# How a helical minibinder meets a mixed greasy and charged face

This target face sets two chemical demands side by side. Greasy and aromatic side chains from its helices and strands need to be covered by something equally nonpolar. Around them lie lysines, aspartates and a serine-bearing loop whose charges and backbone polar groups need partners. A binder must fill the first region without leaving the second unsatisfied.

The target is a DUF4136 domain-containing protein from Bacteroidota, and the binder is a 94-residue helical minibinder. Every structure and binding effect described here is a computed prediction; none has been measured.

Target sequence: MKKTIVLLSFSALLVSGCSSSYLQNSSNVSQIKRSYDKILVVARAKDNLSRIKFEDQVVQDFATHGITAMSSMKVIKTESFSKEVTEKDIEKLRVKLVADGFSGVIITNLVNTEQYTDVIPGNTRTAYYPTRYGRFGSYYRAYPVTYWEPDQVKVGVKYTLESCLYDITIDQKDNLQWVGRFQVKDPSSLIKFIEKYSKELTEALLAENISQ

Starting binder sequence: MKLSELEQRFRNLFESEEDRQRFLESVEDHRLLIEFLRSLGDDDDDDDELREEAAFLRFFHQFKRKFPNNDEKMERELRELEREFRRRRRRRRQ

Computed backbone of the complex, before any changes:
Amino acid sequence: MKKTIVLLSFSALLVSGCSSSYLQNSSNVSQIKRSYDKILVVARAKDNLSRIKFEDQVVQDFATHGITAMSSMKVIKTESFSKEVTEKDIEKLRVKLVADGFSGVIITNLVNTEQYTDVIPGNTRTAYYPTRYGRFGSYYRAYPVTYWEPDQVKVGVKYTLESCLYDITIDQKDNLQWVGRFQVKDPSSLIKFIEKYSKELTEALLAENISQ
Amino acid sequence: MKLSELEQRFRNLFESEEDRQRFLESVEDHRLLIEFLRSLGDDDDDDDELREEAAFLRFFHQFKRKFPNNDEKMERELRELEREFRRRRRRRRQ
């Protein structure tokens, strides 16, 4: 009885001061761990300053774990993220990247934004990862997701991001290696968001897909 | 209501210049974050402004916990914004 009361008090303190993890789900689509010669890091963002900050943080965290990576800022112009990029243009980019020594590309994209009330049940949408994202070219174009909100209480915003790692040296229909889905509730700071996201991304990849 | 309009609504309600500068720095960091997240998606959703308002309300509550003060004008204005937001949200549901 006394130990149970102490546990309840301790849990209450943790809830009031705790920050939850972003990583919701991941899938090691390749089902193996492997190494990559060089990984291109891509945030499909139309804002150059924030794109640079995000990509550089991921490259830095990868480097501290022995993963060779490069920011896409000098390789992919921000303007190429438009919906007008053809499949031919994407294949040309892939061939150039392979010729430049890249074997992997990791792309981060926003797949859902939703308003929620404090009483919205945790909405887990599982089972989409491996079958939806088998192609680099498909995810490079990205697609928007929208939703409708119910009423009332305190309202917040939840962002669902996906990071997808592709092996660009093999057939596009089978080149997805790993996918992680991250839920980010009510973030307030760009730098804290980038640091936490990059840390969790790096740790998940090392645990599941990338051998050192 | 866009984030720039939301910032303007509150920027002159601070009693001290120090608190005002903390707010402006925090709003700029929040703006960069929201712009980054929006730019990661193909953002042509009709509800984008309503989402920005919801995000700002949560940001402001977080800001007030980090930098507490007892500014009555700011509290009143925040409550007014919350009421306006609920009214706009109900309209979009019709």

In the starting model, binder helix 2 lies against target Leu190 and Phe193, the loop from Asp186 to Ser189, and the strand residues Leu110, Tyr159 and Leu161. Binder helix 3 faces Gln115, Val155 and two acids, Asp118 and Asp186. Helix 4 adds a small contact at Val153 to Val155. Each round changes two binder residues in the working design, the best version so far.

## Helix 2 over the greasy centre

The first round makes L32F/L40A, both on helix 2. Predicted affinity falls sharply, and the working design stays as it was. Leu32 had touched target Leu190, while Leu40 had covered Ala43, Arg44, Ala45 and Leu110. The model finds no reliable placement for the variant, so its new contacts cannot be read. Alanine's small side chain probably fills less of the space near Leu110, but the share due to Phe32 is unknown.

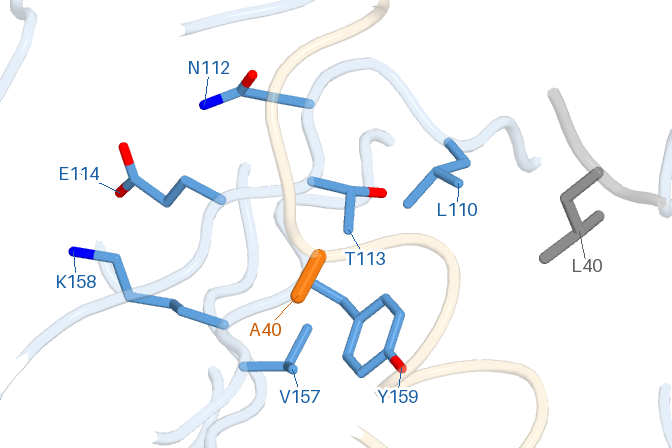
L40A laid onto the earlier design's pose, with the old side chain in gray, the new one in orange and target residues including Leu110 and Tyr159 in blue. Only one of the repeated predictions is pictured each time, with dashes for its possible hydrogen bonds; a bond that most other predictions lack is treated as absent in the text.

Next comes L33Y/D47H, one substitution on helix 2 and one in a binder loop. The result is expected to be a much weaker binder and is not kept. Leu33 had nestled against target Pro187, Ser188, Ser189, Leu190 and Phe193; Asp47 had no steady partner. Again no trustworthy pose emerges. Tyrosine's extra bulk and polar hydroxyl may suit this nonpolar contact poorly, though His47 could also contribute.

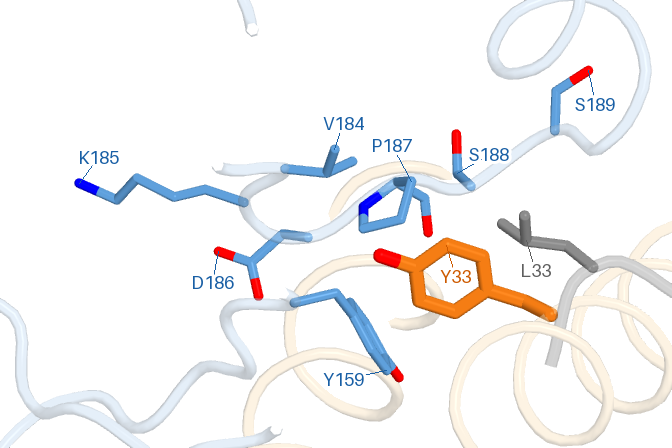
L33Y laid onto the earlier design's pose, near target Pro187, Ser188 and Ser189.

The third round pairs L40M on helix 2 with R86L on helix 4. Predicted affinity rises by a large margin, and both substitutions enter the working design. Met40 keeps Arg44, Ala45 and Leu110 and adds Thr108, Asn109 and Leu161. Leu86 meets Val153, where Arg86 had no steady contact. Nearby, the His30 side chain now hydrogen-bonds to the backbone of Ser188, and Ser39 bonds to the backbones of Lys46 and Asp47. Methionine's longer, flexible chain plausibly explains the wider reach, but the two substitutions are not separated.

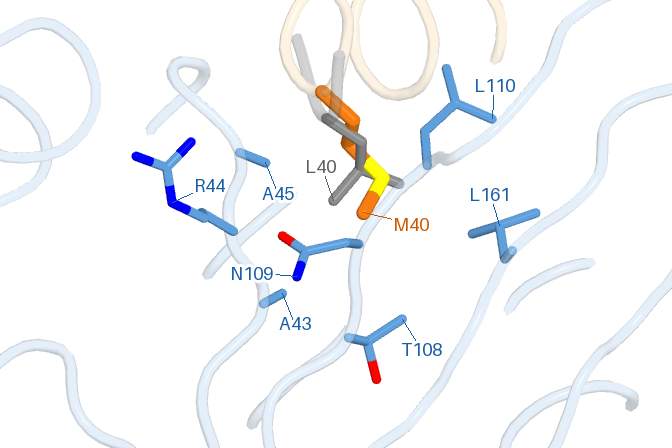
L40M beside target Arg44, Thr108, Asn109, Leu110 and Leu161.

## Arg58 and the charged rim

L32E/R58A touches helices 2 and 3. It is expected to be a far weaker binder, so the working design stands. Glu32 still touches Leu190 and gains a salt bridge with target Lys53. Ala58 keeps a contact with Asp186 but cannot replace the salt bridges that Arg58 made with Asp118 and Asp186. The whole pose shifts, and Asp29 loses its hydrogen bonds to Ser189 and the Leu190 backbone. Losing a positive charge opposite two acids is a likely part of the cost.

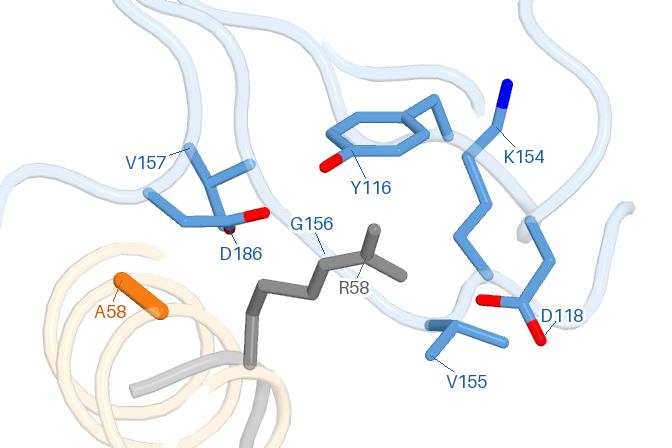
R58A near target Asp118, Val155, Gly156 and Asp186.

E35D/D43E makes two small changes among the binder's acids, on helix 2 and in the loop after it. Predicted affinity is essentially unchanged, and the pair is not carried forward. Glu35 had sat uncomfortably close to target Asp47, a like charge that the shorter Asp35 avoids. Asp43 had paired with Lys46; Glu43 gives up that salt bridge and only grazes Ser82. Relief in one place and loss in the other may roughly cancel.

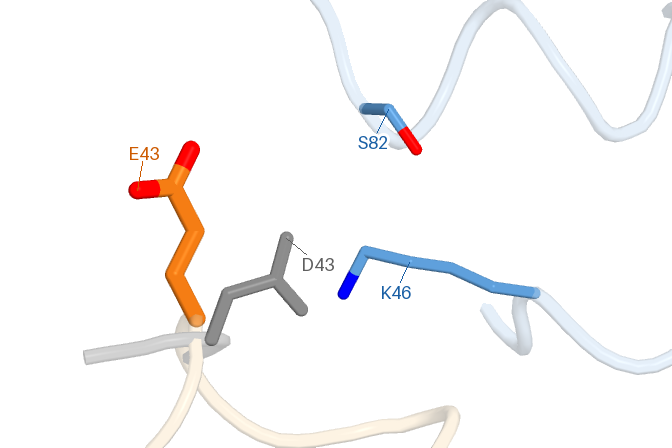
D43E with target Lys46 and Ser82.

R58L/E82N returns to helix 3 and adds a change on helix 4. Predicted affinity drops steeply, and the substitutions are set aside. Arg58 had bridged Asp118 and Asp186 while lying along Val155 and Gly156; Glu82 had no steady contact. The variant has no dependable pose. Leucine keeps some greasy bulk but carries no charge to answer the acids, which probably hurts, although Asn82 is a second unknown.

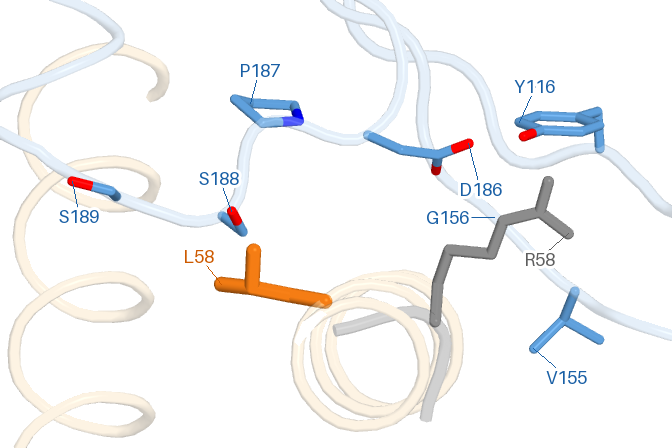
R58L laid onto the earlier design's pose, near target Val155, Gly156 and Asp186.

E35D/E82D combines the earlier helix 2 change with a shorter acid on helix 4. This time the variant is predicted to bind less well, and the working design remains. Asp35 again moves clear of Asp47, while Asp82 makes only a glancing contact with Val153. These contacts do not explain the decline. Since E35D also appeared in a round with little net change, E82D is the likelier suspect, but that is not proven.

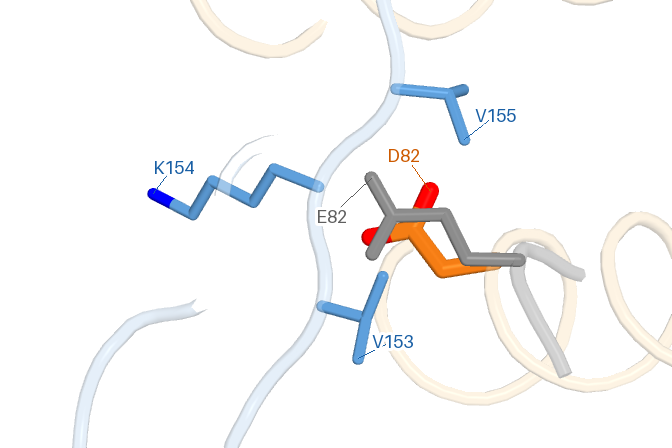
E82D near target Val153, Lys154 and Val155.

## Around Leu110 and the outer edge of helix 4

M40L/E75Q puts leucine back at position 40 and neutralizes an acid on helix 4. Predicted affinity falls, and Met40 stays in the working design. Leu40 still covers Ala43, Arg44, Ala45 and Leu110, but no longer reaches Thr108, Asn109 or Leu161. Leu37 regains Leu161 and Phe193, while His30 loses its bond to the Ser188 backbone. Gln75 only brushes Gln152. The shorter reach of leucine is a reasonable explanation, with some doubt left by Gln75.

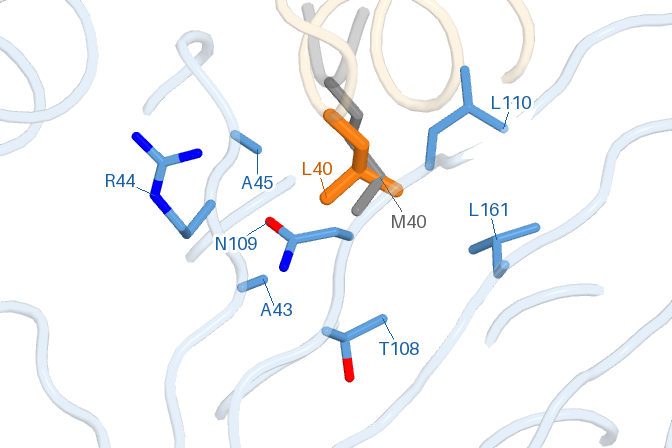
M40L beside target Thr108, Asn109, Leu110 and Leu161.

H61R/R79Q alters the outer faces of helices 3 and 4. The variant scarcely differs from the working design in predicted affinity and is not adopted. His61 and Arg79 had no steady contacts. Arg61 now lies against Lys154, Gln79 lightly meets Gln152, and Phe85 and Arg89 of the binder each gain Gln115. Contact between two positive side chains probably brings some repulsion, which could offset what is gained.

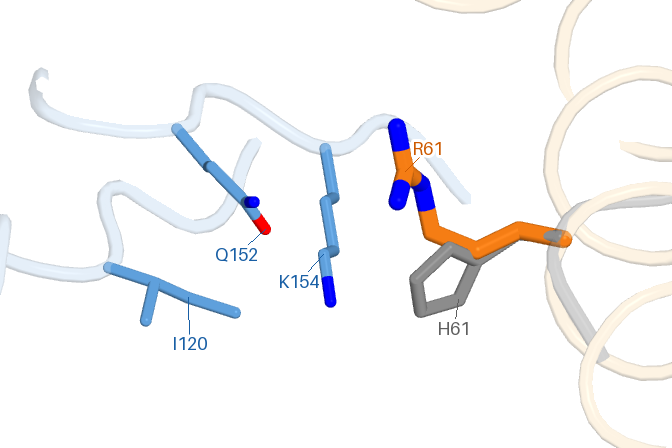
H61R near target Ile120, Gln152 and Lys154.

## Helix 3 and the core of helix 2

A54Y/E75Q places a large aromatic residue on helix 3, with the helix 4 glutamine again alongside. It is expected to be a much weaker binder and goes no further. Ala54 had touched Gln115 and Val155. Tyr54 keeps both, adds Lys154 and hydrogen-bonds to its backbone. Yet Arg58 and Phe85 both lose Val155, and His30 loses its bond at Ser188. The added bulk may be displacing its neighbours; Gln75 has no steady contact.

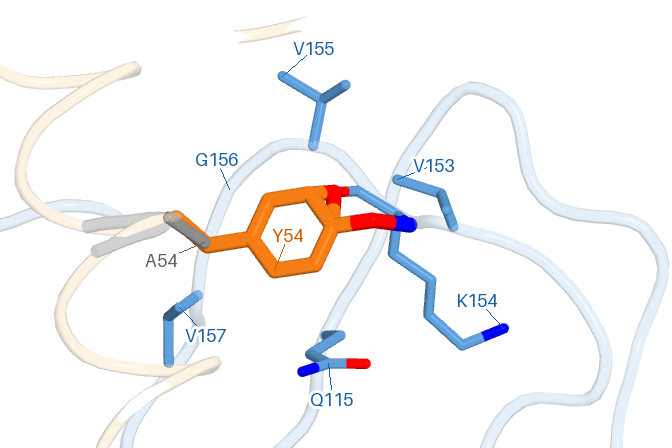
A54Y near target Gln115, Lys154 and Val155, with the old binder laid onto the new pose.

L37F/L78Y changes the centre of helix 2 and a helix 4 residue that stays out of contact. Predicted affinity barely moves, so the working design is retained. Leu37 had touched only Tyr159. Phe37 reaches Tyr159, Leu161 and Phe193, but Leu33 loses its own contact with Phe193. One nonpolar contact may simply be traded for another.

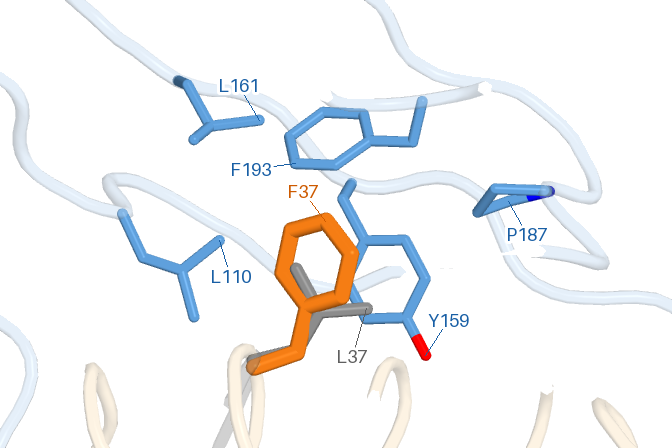
L37F near target Tyr159, Leu161 and Phe193.

L33E/R58N alters both the greasy patch and the charged rim. Predicted affinity falls heavily, and neither substitution is kept. Glu33 still touches Pro187, Ser189, Leu190 and Phe193, and it hydrogen-bonds to the backbones of Ser188 and Ser189. Asn58 bonds to the Val157 backbone but loses the salt bridges to Asp118 and Asp186. The pose shifts, and Asp29 loses its hydrogen bonds. New polar contacts apparently do not repay a charge placed beside Leu190 and Phe193 together with a charge removed from the acids.

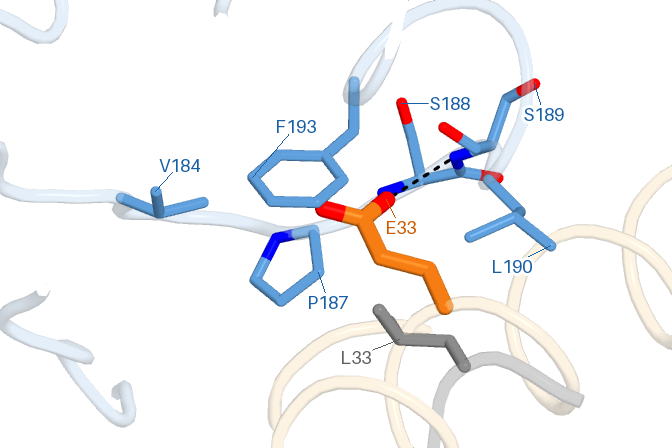
L33E near target Ser188, Ser189, Leu190 and Phe193.

Q62F/L86I works on helices 3 and 4. The pair is predicted to weaken binding, and the working design does not change. Gln62 had only skimmed Asp186 and Ser188; Phe62 settles against Ser188. Ile86 loses the Val153 contact that Leu86 held, and Arg58 loses Val155 and Gly156. An aromatic ring against a polar serine probably offers little to offset those losses.

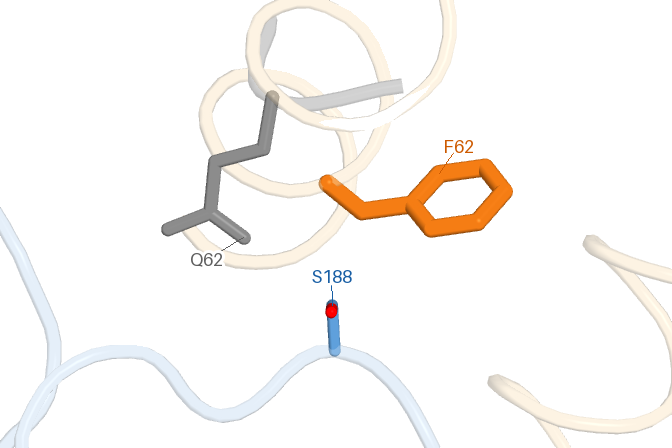
Q62F near target Ser188, with the old binder laid onto the new pose.

L37Y/A55Y brings tyrosines to helices 2 and 3. A large drop in predicted affinity follows, and the pair is dropped. Tyr37 reaches Leu110, Tyr159, Leu161 and Phe193, more than Leu37 did, and Tyr55 touches Val157. Even so, the pose shifts, and Asp29 and His30 lose their hydrogen bonds to the 188 to 190 stretch. Added bulk may force the shift, but the round cannot say which tyrosine is responsible.

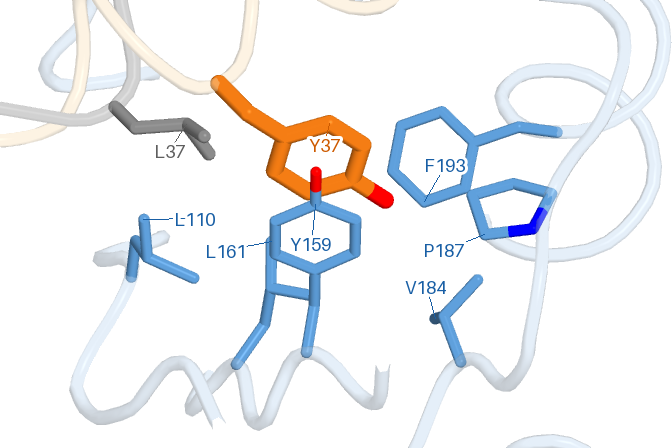
L37Y near target Leu110, Tyr159, Leu161 and Phe193.

R51H/R58A changes two arginines on helix 3. The variant is expected to bind much more weakly and is not carried forward. His51 trades Arg51's contact with Thr113 for contact and a hydrogen bond with Tyr159. Ala58 still touches Asp186 but loses both salt bridges. The pose moves, and Phe59 and Phe85 lose Ser188 and Val155 respectively. The missing charge at position 58 is again a plausible cause, though His51 clouds the reading.

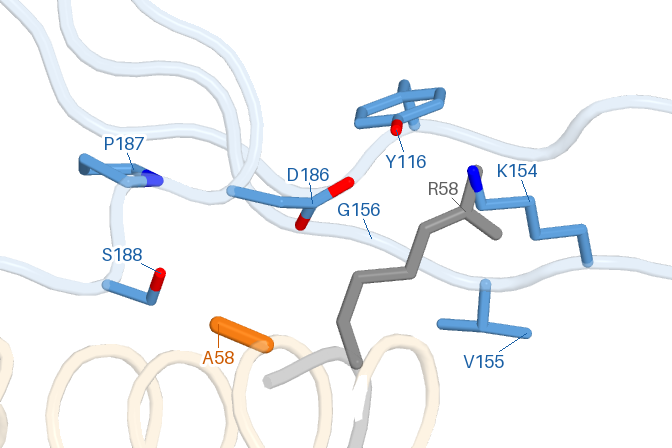
R58A near target Val155, Gly156, Asp186 and Ser188.

## The start of helix 2 beside the Ser188 loop

D29W/I34M changes two helix 2 residues. Predicted affinity declines steeply, leaving the working design in place. Asp29 had bonded to Ser189 and to the Leu190 backbone; Trp29 makes no steady contact. Ile34 had only grazed Tyr159, and Met34 loses even that. The pose shifts, and the binder's Gly41 and Asp43 both lose their bonds to Lys46. A large nonpolar ring cannot take over the polar role of aspartate here, which probably contributes.

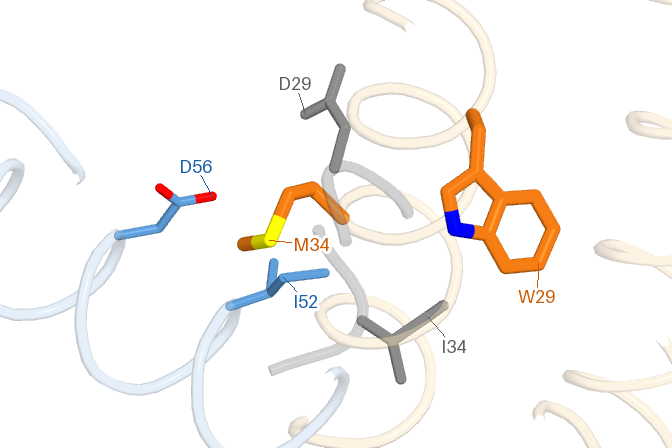
D29W and I34M near target Ile52 and Asp56, with the old binder laid onto the new pose.

H30L/L37M follows, also on helix 2. Predicted affinity rises plainly, and both substitutions join the working design. Leu30 gives up the histidine side-chain bond but still touches Ser188, now with a backbone-to-backbone hydrogen bond. Met37 meets Tyr159, Leu161 and Phe193, where Leu37 had only Tyr159. Asp29 loses its hydrogen bonds, yet the prediction improves. Methionine's flexibility may help, but Phe37 reached the same three residues without a gain, so contacts alone do not explain the result.

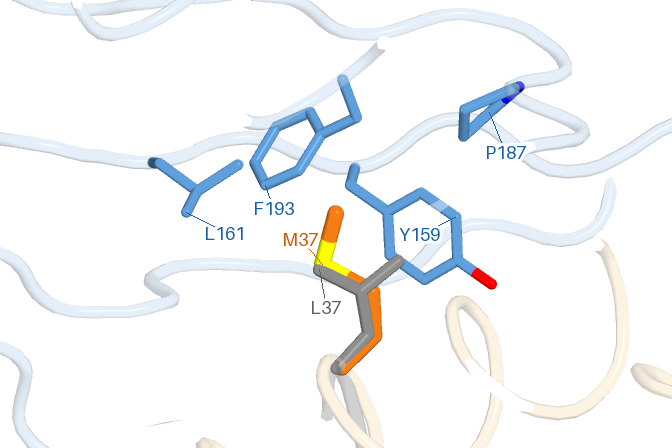
L37M near target Tyr159, Leu161 and Phe193.

## The final interface

The last working design is the best overall, and is expected to be a far stronger binder than the start. It carries H30L, L37M, L40M and R86L.

Final binder sequence: MKLSELEQRFRNLFESEEDRQRFLESVEDLRLLIEFMRSMGDDDDDDDELREEAAFLRFFHQFKRKFPNNDEKMERELRELEREFLRRRRRRRQ

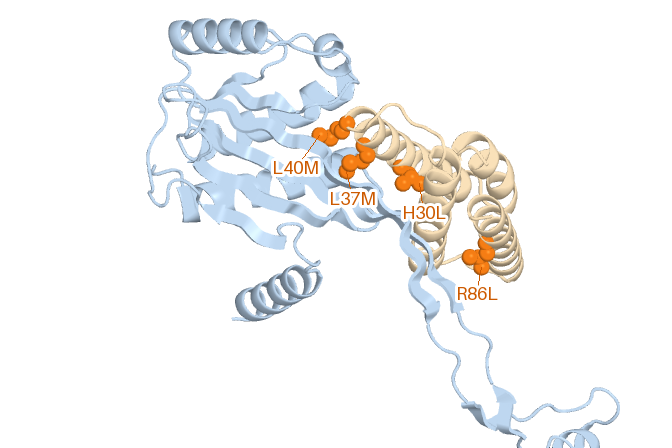
The whole final complex, with the target in pale blue, the binder in pale orange and the side chains that differ from the start as orange spheres.

## What this target wants from a binder

The predictions favor a nonpolar helix 2 set against Leu190, Phe193, Tyr159, Leu161 and Leu110. At position 40, a long, flexible methionine looks best: the move to it came with a large gain, and the move back to leucine with a loss, though each had a partner. Position 37 also favors methionine, tested alongside H30L; phenylalanine is roughly neutral. Leucine is the safest choice at 33, where tyrosine and glutamate both appeared in much weaker variants, and at 32, where phenylalanine and glutamate did too.

On helix 3, position 58 wants arginine, whose positive charge answers Asp186 and, in some models, Asp118. Alanine, leucine and asparagine there all accompanied steep predicted losses, always with a second substitution. A small alanine at 54 looks preferable to tyrosine. On helix 4, leucine at 86 suits Val153 better than arginine or isoleucine appears to, again without an isolated test.

Near Ser188 and Ser189, leucine at 30 is compatible with the best prediction, and tryptophan at 29 is best avoided. Aspartate at 29 remains the sensible choice, although its hydrogen bonds are absent from the final model and so do not seem indispensable.

The broader lesson is to match character before counting contacts. Several variants gained contacts or hydrogen bonds and were still predicted to bind more weakly, often when the pose shifted or neighbouring contacts were lost.